Q: The target is the DUF5069 domain-containing protein from Puniceicoccaceae bacterium 5H.

Target sequence: MAYPTSPYITTGGLVYFARMISKIQLFATGELPPEYHANRGVRGDGVLCDYLDVDYAQLEQTVLDRELDAEQALAWCYEQRGGPLSQPRIKVWNDFISKRGWNDDRAPSLLEEIRASGFEGRGIQTVFEYMAHDEGHEIPERA

Starting minibinder: QSSSSVSSLSSRELYQKIKKLIPKLTKRKRRFFQKRLEEADGDSDELIEILEDILLVMNSSYYF

Folding the sequences together gives this model.
């Protein structure tokens, strides 16, 4: 069993995408922990695919059939959507998703998850930080 | 009484359900819930809370 790639790792400057690809690859090899199976293609994956204007199932099939890494998968997404995301749009995605759970509609459920998991007192404010504490990823320093 | 099926379980049944779920959690959560399970010492009210918290963290996206 292996945890997915950190959500902070970028592909073409885009956070979370490498994690989505990593979940596809780990699931196909039987290495993705069972607690992640129901989250594939929904939540963060679903919102990212919608933002990229690509179909998750088609992306998953292409990654597996062609054995694509994250950079190659993003290039395929950009072909499907008719071009790359602009730098402002990458920034909008990165700022939105990396702050998910802070002062937004996800905050109450994140707080419940923090309490239920025994992670109180760690200063966790975002879903990305929750995943990093849970899975043992580095949390990037603020620039 | 939507939670009556959980609250009607015996302490033994609650314990067995929790024992089956703990291995599915991440390493950190497994340690935390195993300790809570031991400290509950068969108390049904504590076992219900543990089970509800496990289900919450396993289904976390349902609370948006």
């Amino acid at each position: 069993m292996a945890y997915p790639t950190s959500p902070y790792i970028t592909t073409g400057g885009l956070v979370y995408f490498a994690r989505m690809i990593s979940k596809i690859q780990l699931f196909a090899t039987g290495e993705l922990p069972p607690e992640y199976h129901a989250n594939r293609g929904v939540r963060g994956d679903g919102v990212l695919c919608d933002y990229l204007d690509v179909d998750y199932a088609q992306l998953e099939q292409t990654v597996l059939d062609r054995e694509l890494d994250a950079e190659q998968a993003l290039a395929w997404c950009y072909e499907q959507r008719g071009g790359p995301l602009s730098q402002p749009r990458i920034k909008v995605w990165n700022d939105f998703i990396s702050k998910r759970g802070w002062n937004d509609d996800r905050a109450p459920s994140l707080l419940e998850e923090i309490r239920a998991s025994g992670f109180e007192g760690r200063g966790i404010q975002t879903v990305f930080e929750y995943m990093a504490h849970d899975e043992g990823h580095e949390i990037p320093e603020r620039a | 009484q939507s939670s009556s099926s959980v609250s009607s379980l015996s302490s033994r049944e609650l314990y067995q359900k929790i024992k089956k779920l703990i291995p599915k959690l991440t390493k950190r959560k497994r340690r935390f819930f195993q300790k809570r399970l031991e400290e509950a010492d068969g108390d049904s009210d504590e076992l219900i809370e543990i089970l509800e918290d496990i289900l919450l963290v396993m289904n976390s996206s349902y609370y948006f």

A: All structures and outcomes here come from computational prediction and assessment of the interface, not from measurement.

Q: What does F33W/S61G do to the binder?

A: It is expected to reduce affinity. F33, in helix 3, only grazes target A116, while S61, in the C-terminal tail, rests against target R43. The mutant has no reliable placement, so neither the bulkier ring nor the more flexible tail can be singled out.

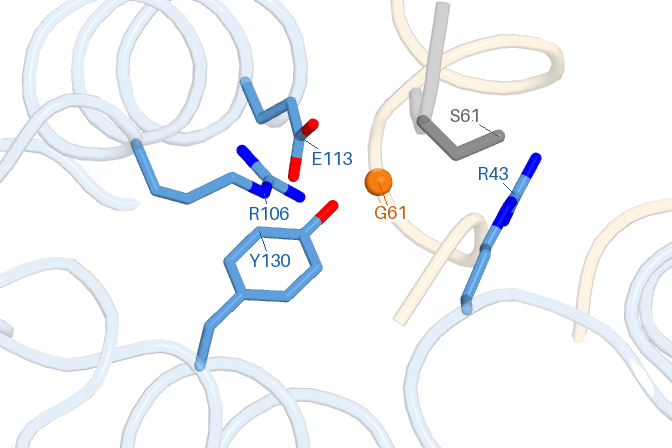
S61G overlaid on the earlier pose near target R43, R106, E113 and Y130, with the old side chain gray, the new orange and target residues blue. Throughout, dashed lines are the polar contacts of just the one model drawn; a bond that most other predictions lack is treated as absent in the text.

Q: How about L25E/D53F/F64D?

A: A large drop in affinity is predicted, with no dependable pose. Phenylalanine cannot keep the salt bridge from D53, in helix 4, to target R115. The terminal F64 gives up the ring that lies against target R100, and loop residue 25 becomes acidic beside target E35.

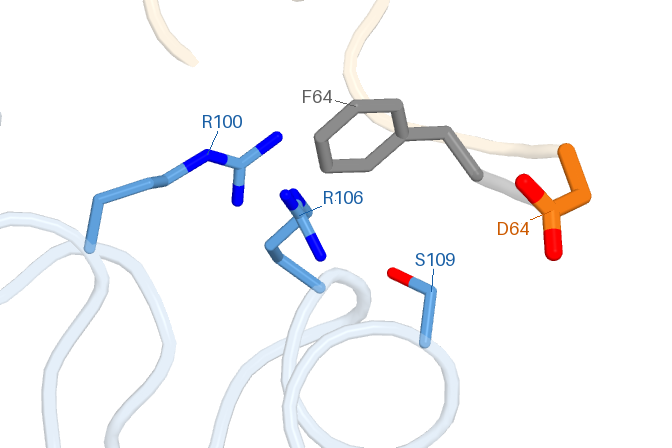
F64D with target R100, R106 and S109.

Q: And K29G/S60A?

A: This is expected to reduce affinity sharply. K29, in helix 3, forms a salt bridge with target D134 and a hydrogen bond with target Y130; S60, in helix 4, hydrogen-bonds to target E113. Neither replacement can supply those bonds, which may explain the uncertain placement.

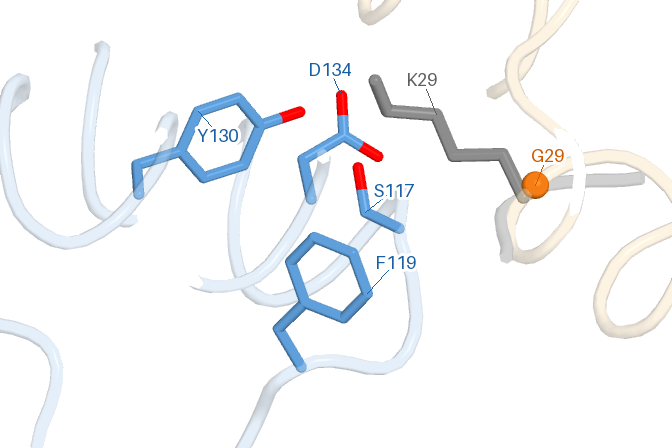
K29G overlaid on the earlier pose near target S117, Y130 and D134.

Q: What happens with L25N/K29Y?

A: Predicted affinity falls steeply, and no clear pose emerges. L25 makes little contact, so the likelier cause is tyrosine's lack of a positive charge for target D134, though the substitutions are not separated.

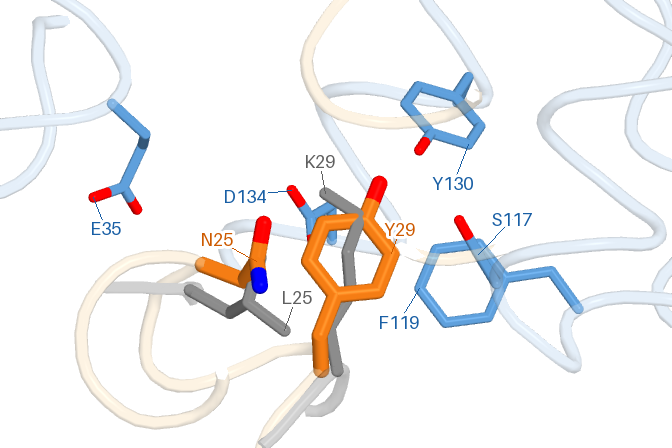
K29Y and L25N overlaid on the earlier pose near target E35, Y130 and D134.

Q: What of F32E/F33L/S60N?

A: Affinity is expected to be much lower. F32, in helix 3, covers target S117 and G118, a small-residue patch that plausibly suits a flat ring better than a carboxylate. With three substitutions and no trustworthy pose, that remains an inference.

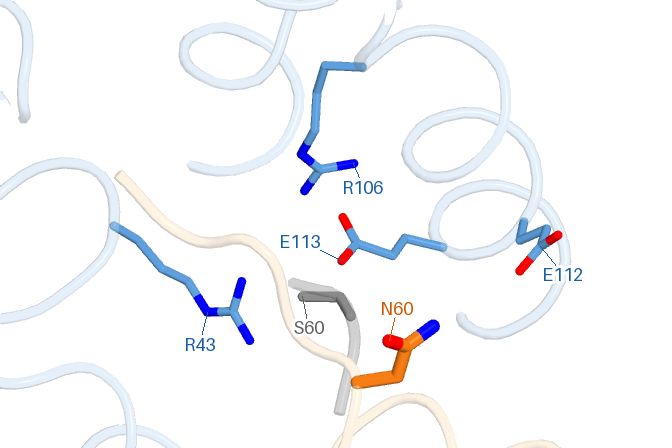
S60N with target R43, R106, E112 and E113.

Q: How does K29E/S61A fare?

A: It is expected to reduce affinity greatly. Glutamate would face target D134 with the same charge, turning attraction into repulsion. The hydroxyl of binder S61 goes too, and the model settles on no clear arrangement.

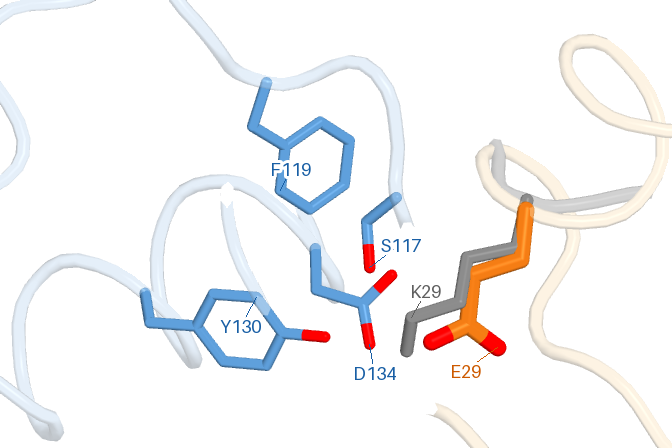
K29E overlaid on the earlier pose near target S117, Y130 and D134.

Q: And K27Q/R36F, both in helix 3?

A: The prediction is reduced affinity, without a credible pose. K27 bonds to target Y3 through its backbone, which glutamine retains, and R36 only brushes target A116. These contacts do not explain the loss.

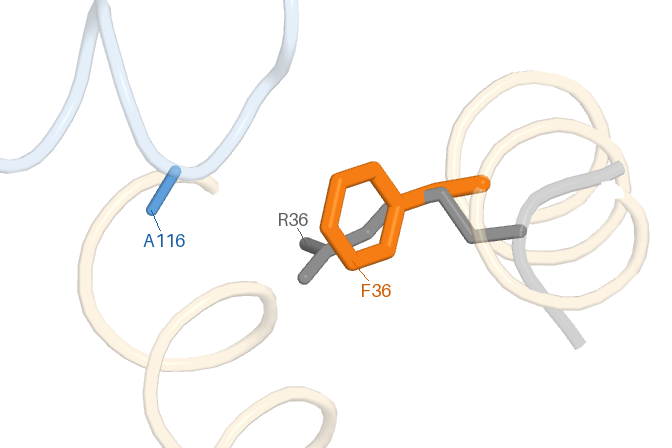
R36F overlaid on the earlier pose near target A116.

Q: What does S60H/Y62D do?

A: It is expected to enhance affinity greatly, and becomes the running best. H60 keeps the hydrogen bond to target E113. In the tail, Y62 had no persistent contact, whereas D62 forms salt bridges with target R19 and K23, a hydrogen bond with target Y16 and a backbone bond with target G44, despite the nearby target D45.

Binder N59 and Y63 gain backbone bonds to target R43 and R106, respectively, and F64 now nestles among target Y16, I97, V127, F128 and M131. Aspartate probably anchors the tail, although the substitutions arrive together.

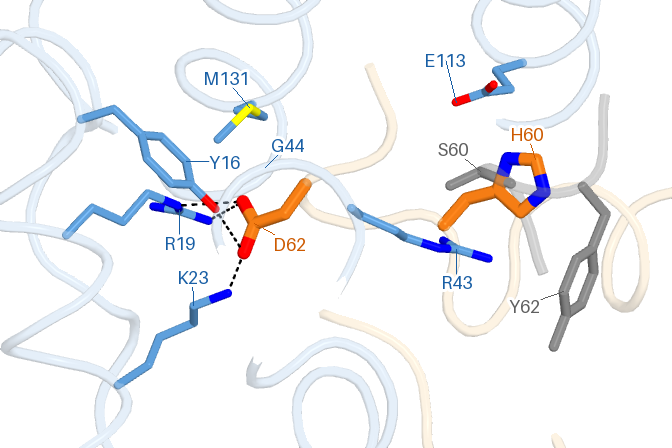
Y62D and S60H, with the old binder overlaid on the new pose, near target Y16, R19, K23, G44 and E113.

Q: What about adding L25F/R28K/D53M?

A: Against the running best, a large loss of affinity is expected. R28, in helix 3, leans on target F119 and bonds to the backbone of target H133, contacts lysine may not reproduce. Methionine also forfeits the salt bridge to target R115. The placement is too uncertain to apportion the loss.

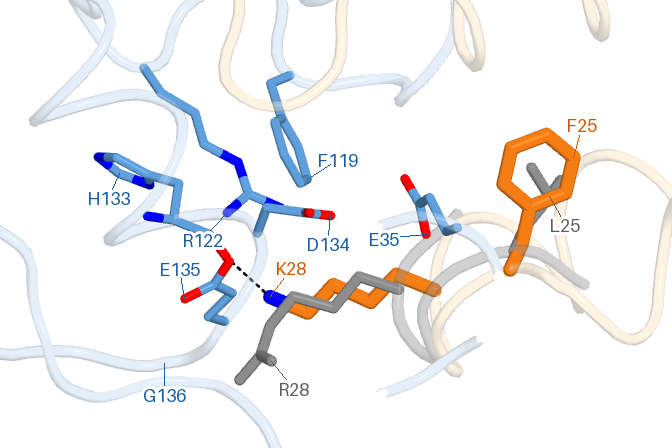
R28K and L25F with target E35, F119, R122 and H133.

Q: And K29F/L56T?

A: This should reduce predicted affinity substantially, leaving no reliable pose. K29 now bridges target E35 and D134, which phenylalanine cannot do. In helix 4, threonine offers less surface than L56 does to target E112.

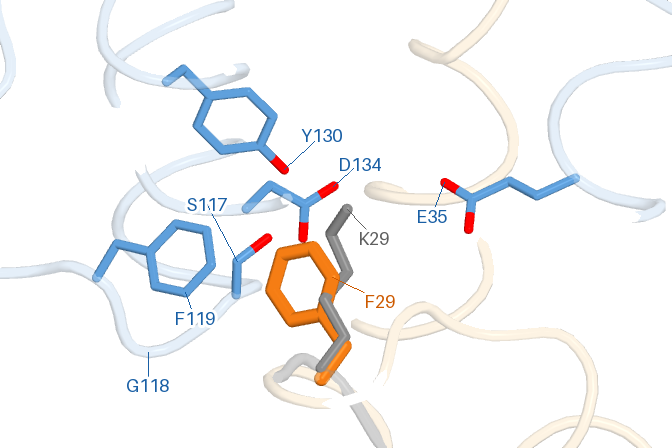
K29F overlaid on the earlier pose near target E35, Y130 and D134.

Q: How does L25I/F32M/H60N compare?

A: It is expected to reduce affinity markedly. I25 remains peripheral, but M32 touches only target S117, losing G118. N60 trades the hydrogen bond to target E113 for a backbone bond to target R106. Binder N59 and D62 also lose bonds to target R43 and Y16, suggesting a less secure tail.

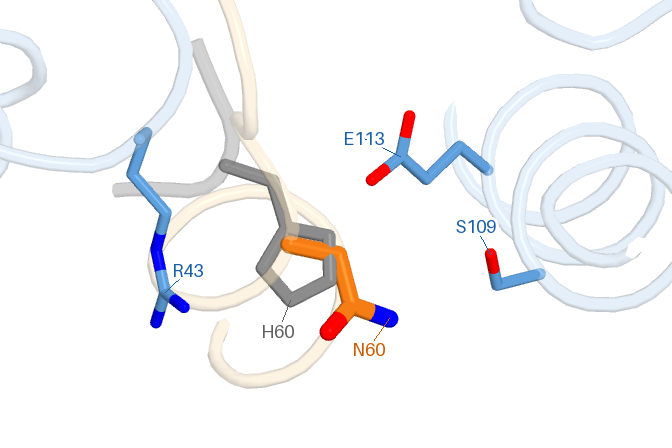
H60N with target R43, S109 and E113.

Q: What follows from K29E/F64L?

A: Much weaker binding is predicted, and the pose is unresolved. Leucine keeps position 64 hydrophobic, whereas glutamate sets a negative charge against target E35 and D134, making K29E the stronger suspect.

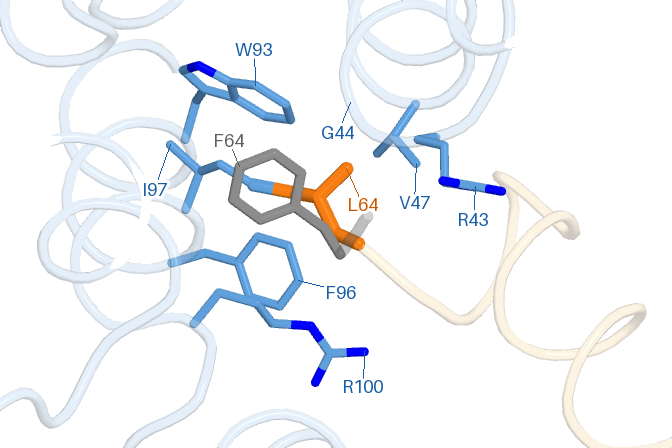
F64L with target G44, F96, I97 and R100.

Q: And D53S/H60L/F64L?

A: Affinity is expected to stay about the same, so the running best stands. L64 contacts the same pocket residues as F64, supporting the suspicion about K29E. S53 loses the salt bridge to target R115, and L60 lies against target S109 and E113 without a hydrogen bond. Neither bond seems essential, though new contacts, such as binder V57 with target S117, may compensate.

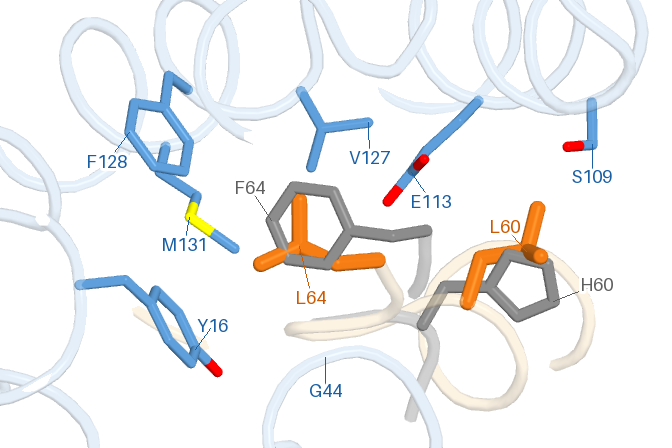
F64L and H60L with target Y16, S109, E113, V127, F128 and M131.

Q: What does F32G/F64Q do?

A: It is expected to reduce affinity severely. G32 loses the contact with target S117 and G118. Q64 leaves the pocket and hydrogen-bonds to target R43, as might be expected of a polar amide in greasy surroundings. Binder H60 and D62 also lose bonds to target E113 and G44.

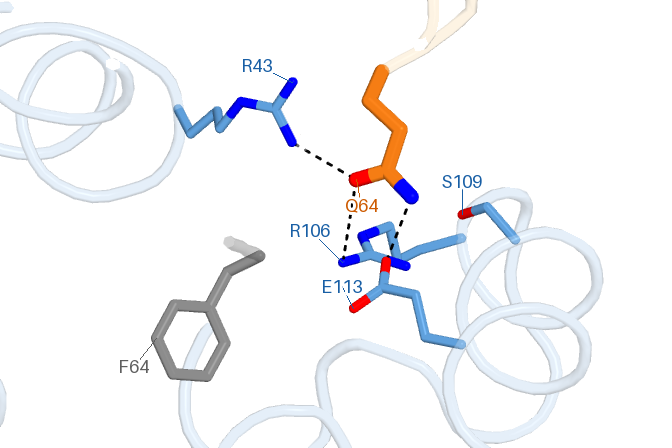
F64Q, with the old binder overlaid on the new pose, near target R43, R106, S109 and E113.

Q: How about R28K/V57T?

A: Predicted affinity drops heavily, with no convincing placement. Lysine keeps a positive charge near target R122 but may lose arginine's bond to target H133. Threonine puts a hydroxyl where V57, in helix 4, meets the methyl group of target A116. Either could contribute.

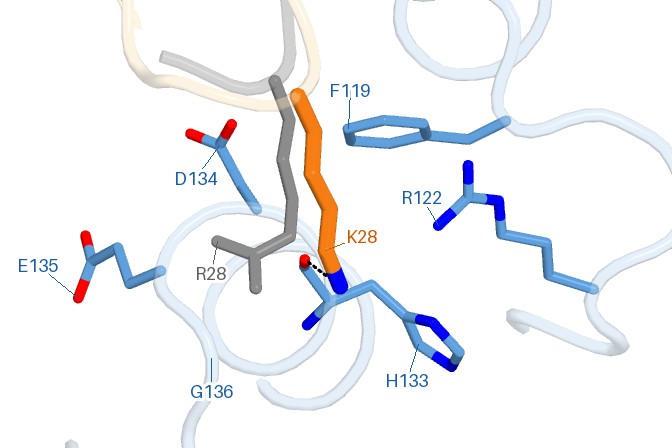
R28K with target F119, R122, H133 and D134.

Q: And R28L/F33L/L56F?

A: This is expected to enhance affinity strongly and becomes the running best, keeping S60H/Y62D. L28 gives up the bond to target H133 but stays against target F119, with no charge to repel target R122. F56 spreads across target S109, E112 and E113, where leucine reached only E112. L33 still just skims target A116, and H60 loses its hydrogen bond. Less repulsion and broader packing plausibly explain the gain, but no substitution is isolated.

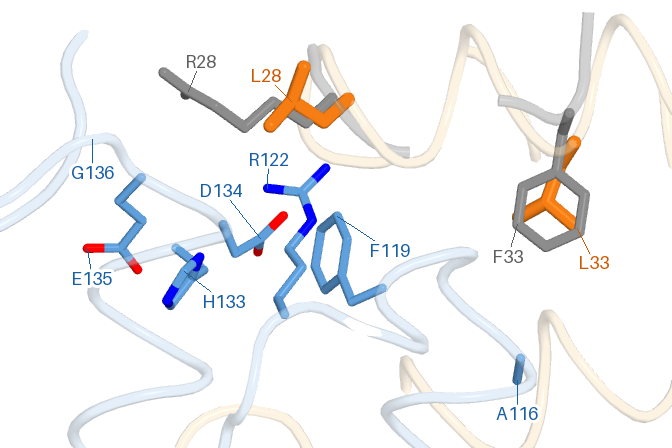
R28L and F33L with target A116, F119, R122 and H133.

Q: What about L28N/D62W?

A: A large reduction in affinity is expected. N28 still touches target F119 and adds a bond to the backbone of target D134. W62, however, lies against target R100 and R106, abandoning the salt bridges to R19 and K23. Binder M58, S61 and Y63 lose contacts too, suggesting that aspartate organizes the tail.

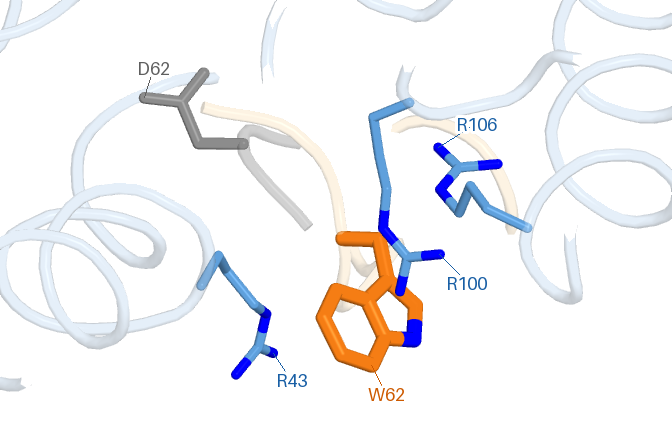
D62W, with the old binder overlaid on the new pose, near target R43, R100 and R106.

Q: Which design is best overall?

A: The one carrying R28L/F33L/L56F/S60H/Y62D, which has a confidently modelled interface and far better predicted affinity than the start.

Final sequence: QSSSSVSSLSSRELYQKIKKLIPKLTKLKRRFLQKRLEEADGDSDELIEILEDILFVMNHSDYF

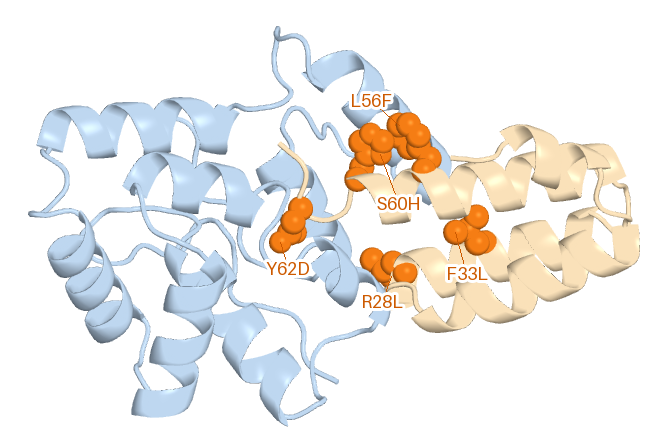
The final complex, with the target pale blue, the binder pale orange and side chains that differ from the start as orange spheres.

Q: What does this target want from a binder?

A: In the tail, the predictions favor aspartate at 62 for target R19 and K23, and a hydrophobic residue at 64, phenylalanine or leucine, for the pocket around target I97, V127, F128 and M131.

In helix 3, they favor lysine at 29 for target E35 and D134, phenylalanine at 32 over target S117 and G118, and leucine at 28 against target F119. In helix 4, they favor phenylalanine at 56 along target S109, E112 and E113, while 53 and 60 appear more tolerant.

They disfavor losing or reversing the charge at 29, removing the ring at 32, lysine at 28, tryptophan at 62 and polar residues at 64. Every mutant combines substitutions, so each single-position preference is an inference.